# Shaping a minibinder against a bacterial YopX domain protein

The surface this binder covers is a stretch of beta strand and its neighboring loops on a bacterial YopX protein domain-containing protein. It offers exposed backbone for hydrogen bonding, a hydrophobic patch and several charged side chains. All structures and binding effects described here are computed, and none is measured.

The target: MEIKNRIWMNGNLEWYAYIGDAEVFLGSREVPIPLEEGDRWTNIYGDVFQVMDGFITLVERVEPPQRYW

The starting binder, 91 residues long: SNLSPEEKFNELIAAYDALEAALKNGESDETVKAANEEAERRFDELDISELSAEQRKAIAGKARRLIDLFKERGPSLKDFRFDYPFVVVRQ

Predicted structure:
């Protein structure tokens, strides 16, 4: 099954995809390229992604800790 | 043009080879970006569903090589994007 999201790498070696209408940061070195069904990774912000049915899915979004902010 | 899928595949491989050469030779940001834009145009003209598994694997291998060369060059390309060819995903 083809990965259905549009995916690109910018000039800073960072991967992005459209998930729905949103441009979403996937990660950098931790992203398993080439992506395959079932691939799962956690980016530097702690967000967890998984390829499910050809779609990159944000399966866990880590809220920033209470800001010291 | 009325290029066959095989001819379009060959043009994409040639464009990836040119981009690879620009990266390996340490060409300017402008030269690398222009080669990348040409490869993008060739990829957009191609219907990957018409390619064999072997041809799709070859494209994926070239894309992997290019990603490694971009990493070796380092983060410096402003207003740049490398569109990943989806051909490596199983159907």
């Amino acid at each position: 099954m083809e990965i259905k999201n549009r995916i690109w790498m910018n000039g800073n070696l960072e991967w992005y995809a459209y998930i729905g209408d949103a441009e979403v940061f996937l990660g950098s070195r931790e992203v398993p390229i080439p992506l395959e069904e079932g691939d799962r990774w956690t980016n530097i912000y702690g967000d967890v992604f998984q390829v499910m049915d050809g779609f990159i899915t944000l399966v866990e979004r880590v809220e920033p800790p209470q800001r010291y902010w | 043009s009325n290029l066959s899928p095989e001819e379009k595949f060959n043009e994409l491989i040639a464009a990836y080879d040119a981009l690879e050469a620009a990266l390996k030779n340490g060409e300017s940001d402008e030269t690398v970006k222009a080669a990348n834009e040409e490869a993008e145009r060739r990829f957009d003209e191609l219907d990957i569903s018409e390619l064999s598994a072997e041809q799709r694997k070859a494209i994926a291998g070239k894309a992997r090589r290019l990603i490694d060369l971009f990493k070796e060059r380092g983060p410096s390309l402003k207003d740049f994007r490398f569109d990943y060819p989806f051909v490596v995903v199983r159907q």

The binder's third helix rests against the target's M9, L13 and W15. A loop then leads into a short strand, which pairs with the target's backbone at I7 and M9 before trailing into a tail. Each mutant is made from the working design, the best so far, and its changes are kept only if predicted binding improves.

## 1. P75→W and R81→F

The binder's P75 rests against target N12, while its R81 lies on target W8, near the like-charged R6. If both changes are applied, binding is predicted to go down. The mutant has no reliable placement on the target. Any relief of charge repulsion may be outweighed by disturbing the proline's loop, though the effects are not separated here.

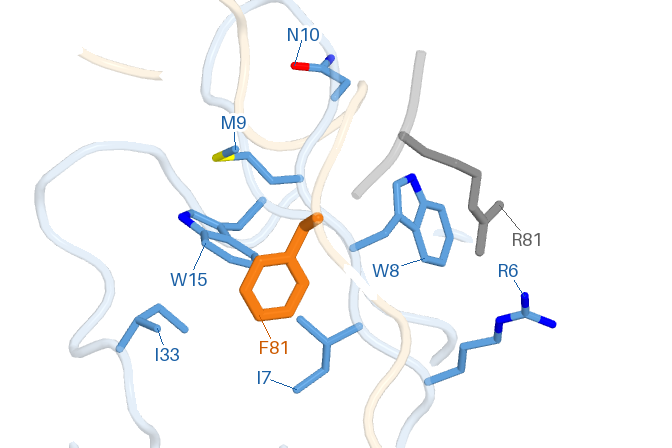
R81→F overlaid on the earlier pose, with the old side chain gray, the new one orange, and target residues including R6 and W8 blue. Dashes in these pictures mark polar contacts in a single prediction; the description keeps to bonds found in a majority of the models.

## 2. V89→R and R90→I

In the binder's tail, V89 grazes target L35 and R90 grazes target M1. What this pair produces is essentially unaltered predicted binding. Neither new residue keeps a lasting contact, suggesting that this end of the tail contributes little at this stage.

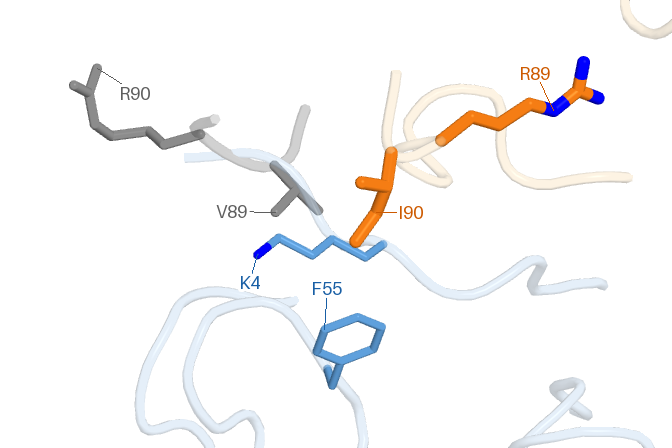
V89→R and R90→I near target K4 and F55, with the old binder overlaid on the new pose.

## 3. F82→I and Y84→V

The binder's F82 and Y84 form backbone hydrogen bonds with target M9 and I7, respectively, and the tyrosine lies against target W15, I33 and P34. The short version for this pair: likely worse binding. No dependable bound arrangement emerges. Isoleucine and valine generally suit strands, but probably cannot fill the space the rings leave.

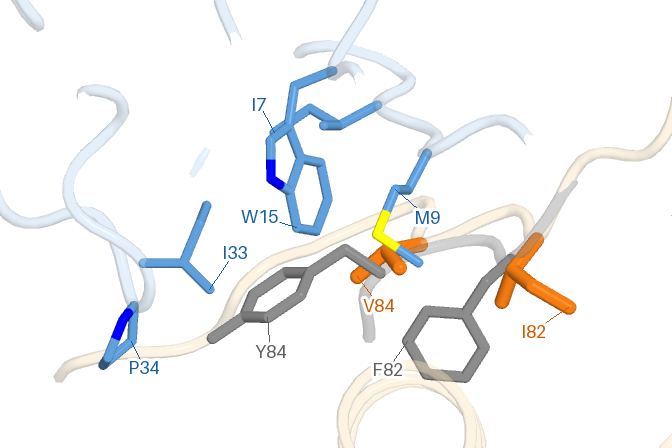
F82→I and Y84→V beside target I7, M9, W15, I33 and P34.

## 4. Q91→Y

Q91, the binder's last residue, has no persistent partner on the target. The Q91→Y mutant is about level with the working design in predicted binding. The tyrosine finds no partner either, and a new contact between binder I67 and target I33 brings no evident benefit.

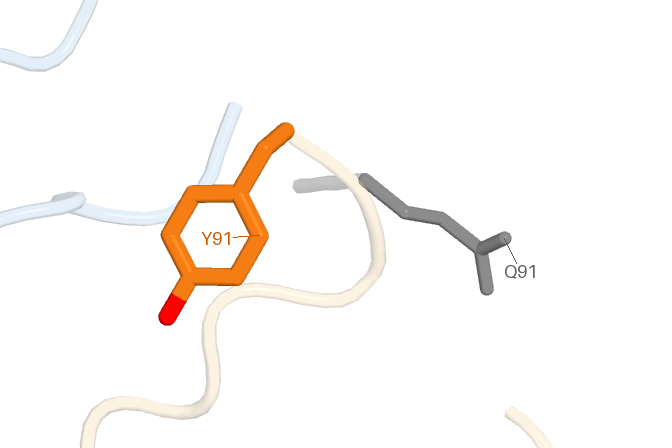
Q91→Y, with the old binder overlaid on the new pose and no target residue near enough to draw.

## 5. V88→L

The binder's V88 only brushes target L35. With V88→L, the modelled association seems to hold. Leucine brushes target K4 instead, so a little more hydrophobic bulk appears insufficient to fasten the tail.

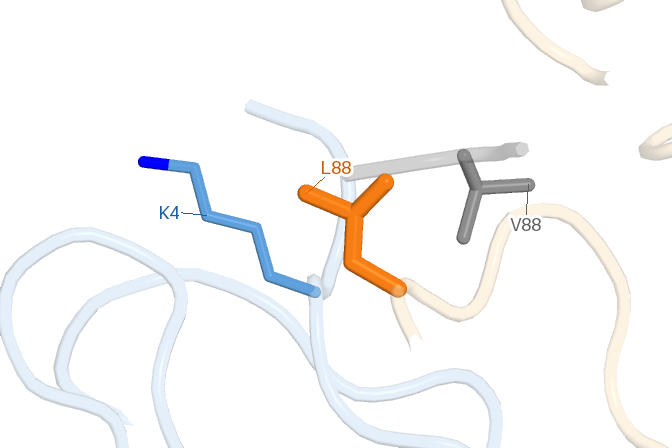
V88→L near target K4, with the old binder overlaid on the new pose.

## 6. D83→K

D83, in the binder's strand, forms a salt bridge with target R6. If D83→K is applied, binding is expected to go down. The binder's position becomes uncertain, plausibly because reversing the charge turns attraction into repulsion right beside the paired strands.

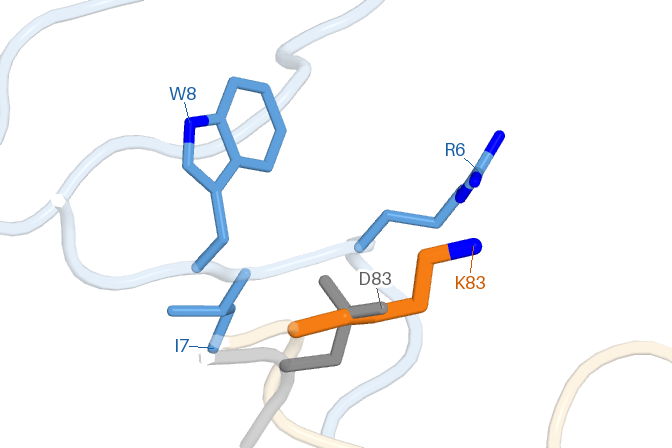
D83→K beside target R6, I7 and W8.

## 7. P75→L

P75 sits in the loop after the binder's third helix, touching target N12. What P75→L produces is weaker predicted binding, without a well-defined complex. Proline restricts the backbone and may help steer this loop toward the target, which would also fit the first mutant.

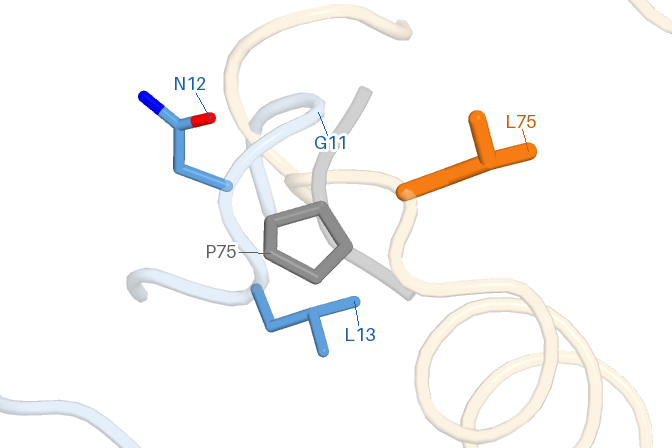
P75→L overlaid on the earlier pose, near target G11, N12 and L13.

## 8. F86→S

Just past the binder's strand, F86 leans on target I3 and I7. The short version for F86→S: likely better binding. Serine still touches those isoleucines and adds a hydrogen bond to the backbone of target N5, while binder F80 gains a backbone bond with target G11. A small polar group seems to suit this exposed backbone better than a ring. S86 enters the working design.

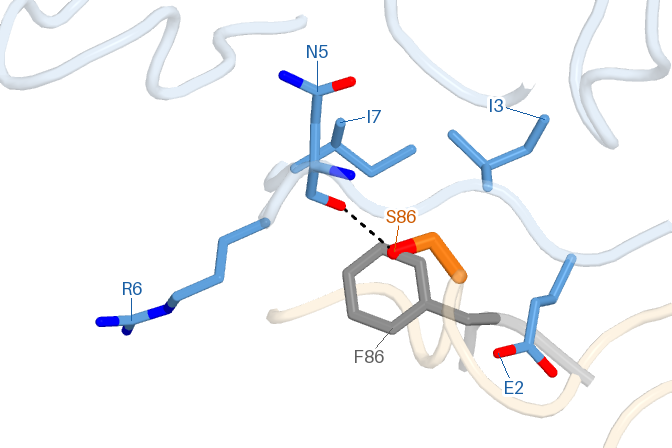
F86→S among target I3, N5 and I7.

## 9. F82→M and S86→E

The binder's F82 pairs with target M9, and its new S86 bonds to target N5 beside I3 and I7. This mutant is predicted to be a far weaker binder than the working design, and cannot be placed reliably. Glutamate may be too long and too charged for the serine's niche, but losing the F82 ring could also be responsible.

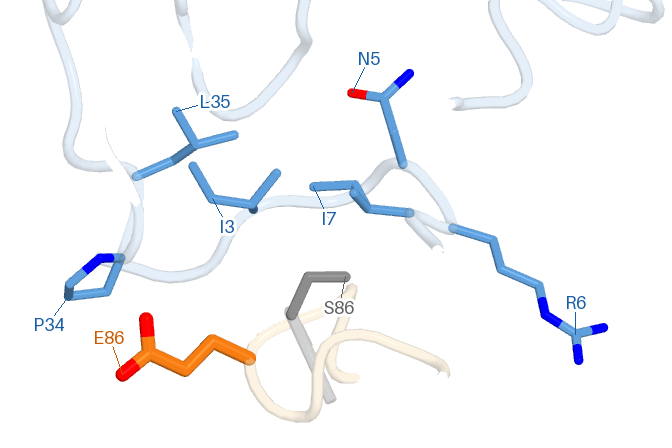
S86→E near target I3, N5, R6 and I7.

## 10. V87→L and V88→R

The binder's V87 skims target E2 and I3, while V88 now has no regular partner. With these changes, the modelled association seems to improve greatly.

L87 lies against target E2 and K4 and forms a backbone hydrogen bond with I3. Binder R88 and V89 bond to the backbone of target K4, R88 rests on target R6 despite their like charges, and binder Q91 reaches target F55. The tail appears to zip onto the target, though neither change can be credited alone. Both are carried forward.

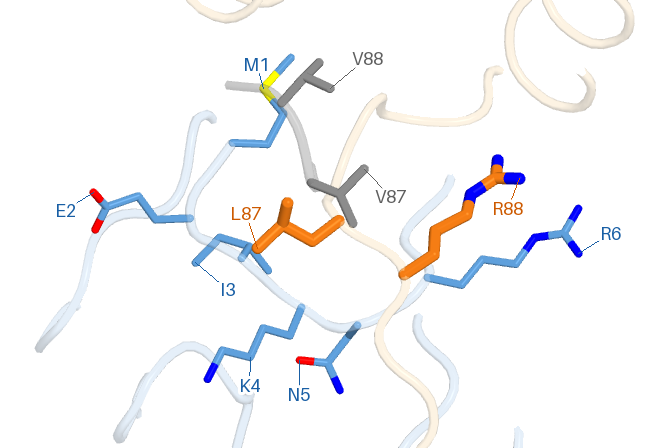
V87→L and V88→R along target residues M1 through R6.

## 11. F82→I

The binder's F82, backbone-bonded to target M9, now changes alone. If F82→I is applied, predicted binding drops sharply, and no trustworthy placement remains. Isoleucine could make the same backbone bond, so that contact does not explain the loss. The ring may support the strand's position in a way that neither isoleucine nor methionine does.

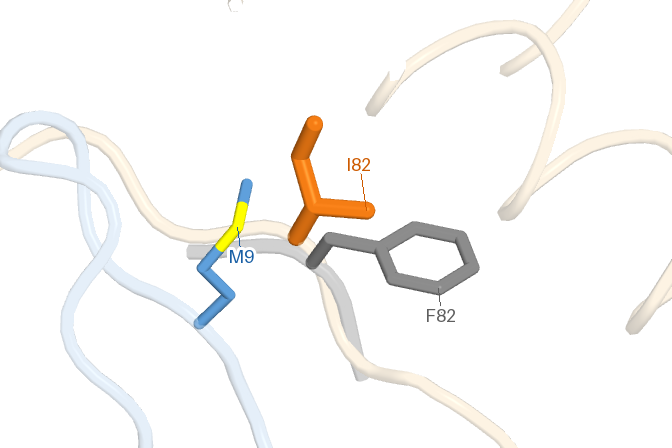
F82→I beside target M9.

## 12. F80→L and L87→K

The binder's F80 touches and backbone-bonds to target G11, while its L87 bonds to target I3 and lies against E2 and K4. What this pair produces is weaker predicted binding. The backbone bonds survive, and L80 also touches target N10, but K87 loses the packing against E2 and K4. Repulsion from K4 is a plausible cause, although the change at 80 may contribute.

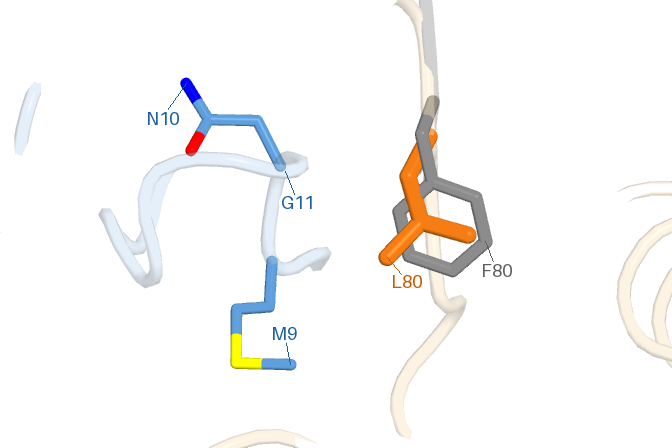
F80→L beside target M9, N10 and G11.

## 13. P85→W and Q91→Y

The binder's P85 touches target M1, and its Q91 now rests on target F55 and hydrogen-bonds to the backbone of G20. The short version for this pair: likely much worse binding. The bound arrangement is unresolved. Tyrosine was tolerated when position 91 was free, but may fit poorly now that the tail is engaged. Removing the proline could equally misdirect the tail.

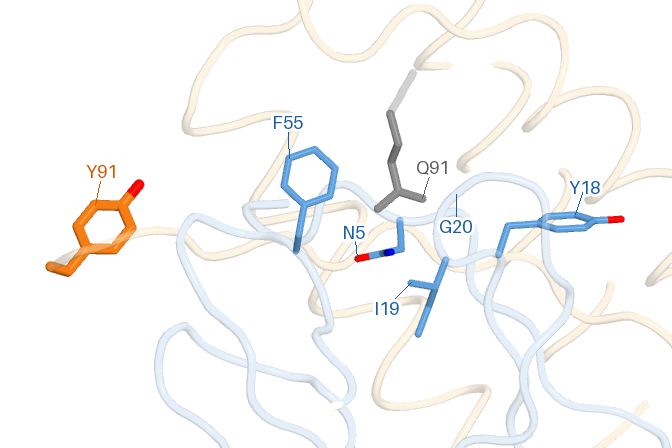
Q91→Y overlaid on the earlier pose, near target I19, G20 and F55.

## 14. Y84→V

The binder's Y84 backbone-bonds to target I7 and nestles among I7, W15 and I33. The Y84→V mutant is computed to be a far weaker binder than the working design. It finds no convincing position, probably because valine is too short to cover this hydrophobic patch.

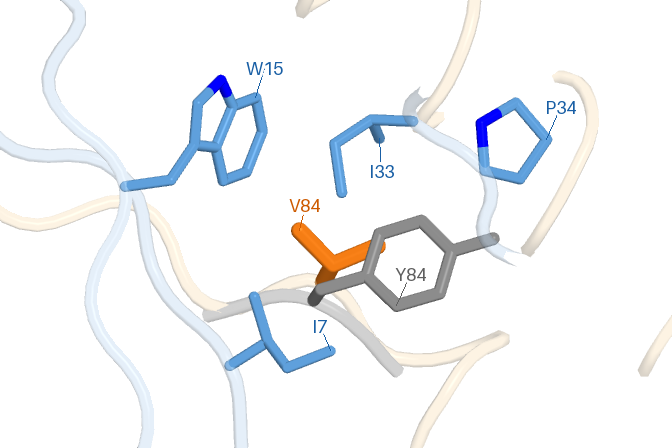
Y84→V facing target I7, W15, I33 and P34.

## 15. S76→W and Q91→I

The binder's S76 shares a backbone bond with target G11, while its Q91 meets target G20 and F55. With these changes, the modelled association seems to deteriorate badly, leaving the placement in doubt. Tryptophan may crowd the loop, and isoleucine's side chain cannot hydrogen-bond to G20. Either could account for the loss.

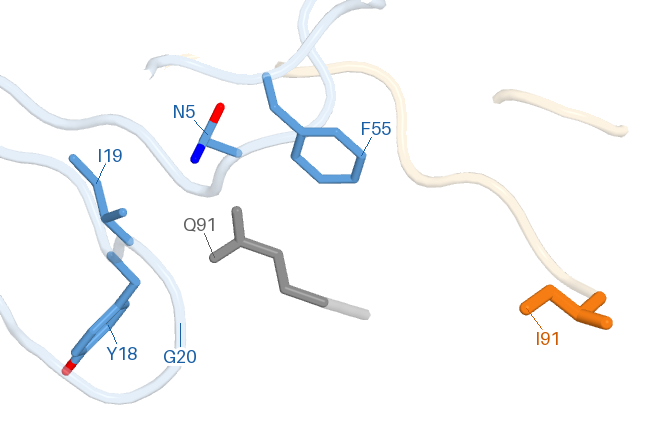
Q91→I overlaid on the earlier pose, near target I19, G20 and F55.

## 16. S86→F

This change restores the original phenylalanine where the binder's S86 bonds to the backbone of target N5. If it is applied, binding is predicted to fall steeply. F86 makes no lasting contact, binder L87 loses its hold on target I3 and K4, and binder R88 leaves target R6 for E36. A new salt bridge from binder D44 to target R6 does not compensate. The ring seems to push the tail out of place.

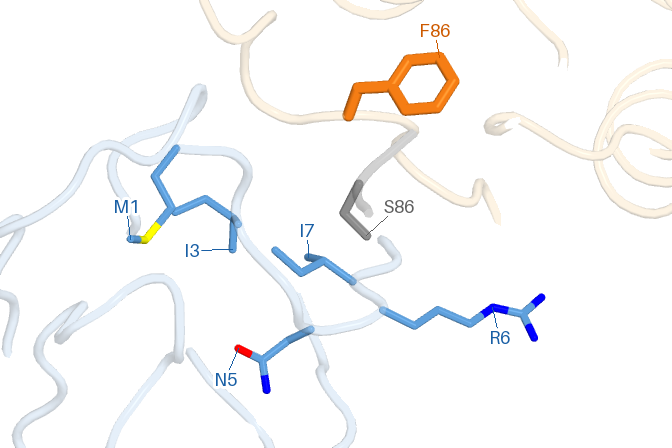
S86→F near target I3, N5, R6 and I7.

## 17. Y84→M

The binder's Y84 covers target I7, W15 and I33. What Y84→M produces is much weaker predicted binding. Methionine keeps those contacts and the backbone bond, and also touches target P34. Farther along, however, binder L87 loses contacts with target E2 and I3, and binder R88 comes off target R6. Tyrosine's rigid shape may help align the tail.

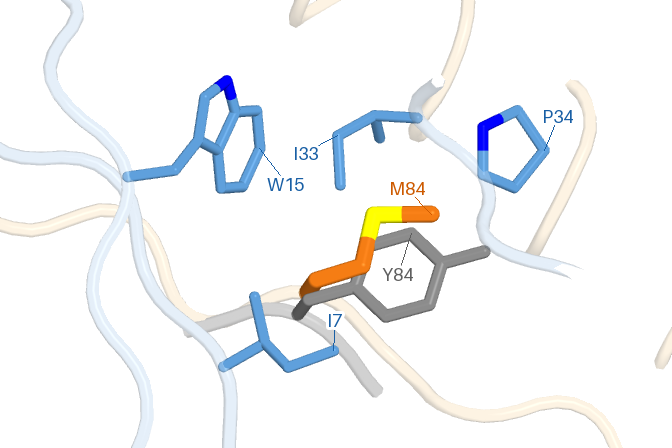
Y84→M facing target I7, W15, I33 and P34.

## 18. Y84→W and R88→F

The binder's Y84 occupies the hydrophobic patch, while its R88 bonds to target K4 and rests on R6. This mutant is expected to be a far weaker binder than the working design. W84 retains the patch contacts and F88 still touches R6, but position 88 loses its backbone bond and binder Q91 leaves target F55. Either new ring could be shifting the tail.

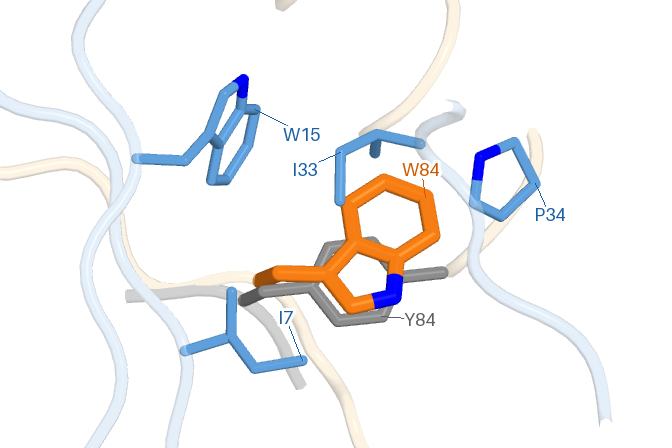
Y84→W facing target I7, W15, I33 and P34.

## 19. E40→R and A60→R

E40, in the binder's second helix, has no consistent target contact, while A60, in the third, touches target M1. The short version for this pair: likely better binding. R60 forms a salt bridge with target E2, R40 stays unengaged, and binder F80 loses its backbone bond with target G11. The salt bridge is a plausible explanation, but neither change is tested alone. Both are kept.

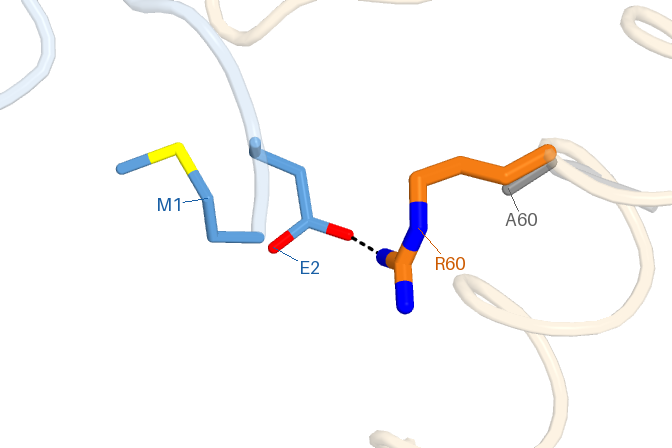
A60→R beside target M1 and E2.

## The best design

Mutant 19 is the best overall, with far better predicted binding than the start and a confidently modelled interface. It carries E40→R, A60→R, F86→S, V87→L and V88→R.

Its sequence: SNLSPEEKFNELIAAYDALEAALKNGESDETVKAANEEARRRFDELDISELSAEQRKAIRGKARRLIDLFKERGPSLKDFRFDYPSLRVRQ

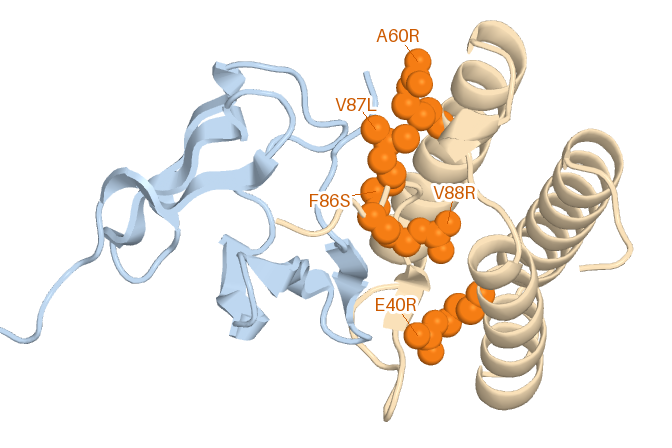
The final complex, with the target pale blue, the binder pale orange, and side chains that differ from the start as orange spheres.

## What this target wants

The predictions favor a binder that follows the target's exposed backbone from I3 to G11, hydrogen-bonding through binder positions 76, 82, 84 and 86 to 89. At the center, they favor phenylalanine at 82 and tyrosine at 84, the latter covering target I7, W15 and I33. Position 86 does best with a small, polar serine that can bond to target N5.

In the tail, the favored combination is leucine at 87 with arginine at 88, alongside a glutamine at 91 that reaches target G20 and F55. On the third helix, the best design sets hydrophobic I67 and F70 against target W15 and M9, and positive R56 and R60 against target E2.

The predictions argue against replacing the binder's rings at 82 and 84 with aliphatic side chains, putting bulk at 86, or trading P75 for a large hydrophobic residue. They also disfavor lysine at 83 and, less certainly, at 87. Above all, they favor side chains that let the whole strand and tail stay against the target, since a replacement can keep its own contacts while its neighbors lose theirs.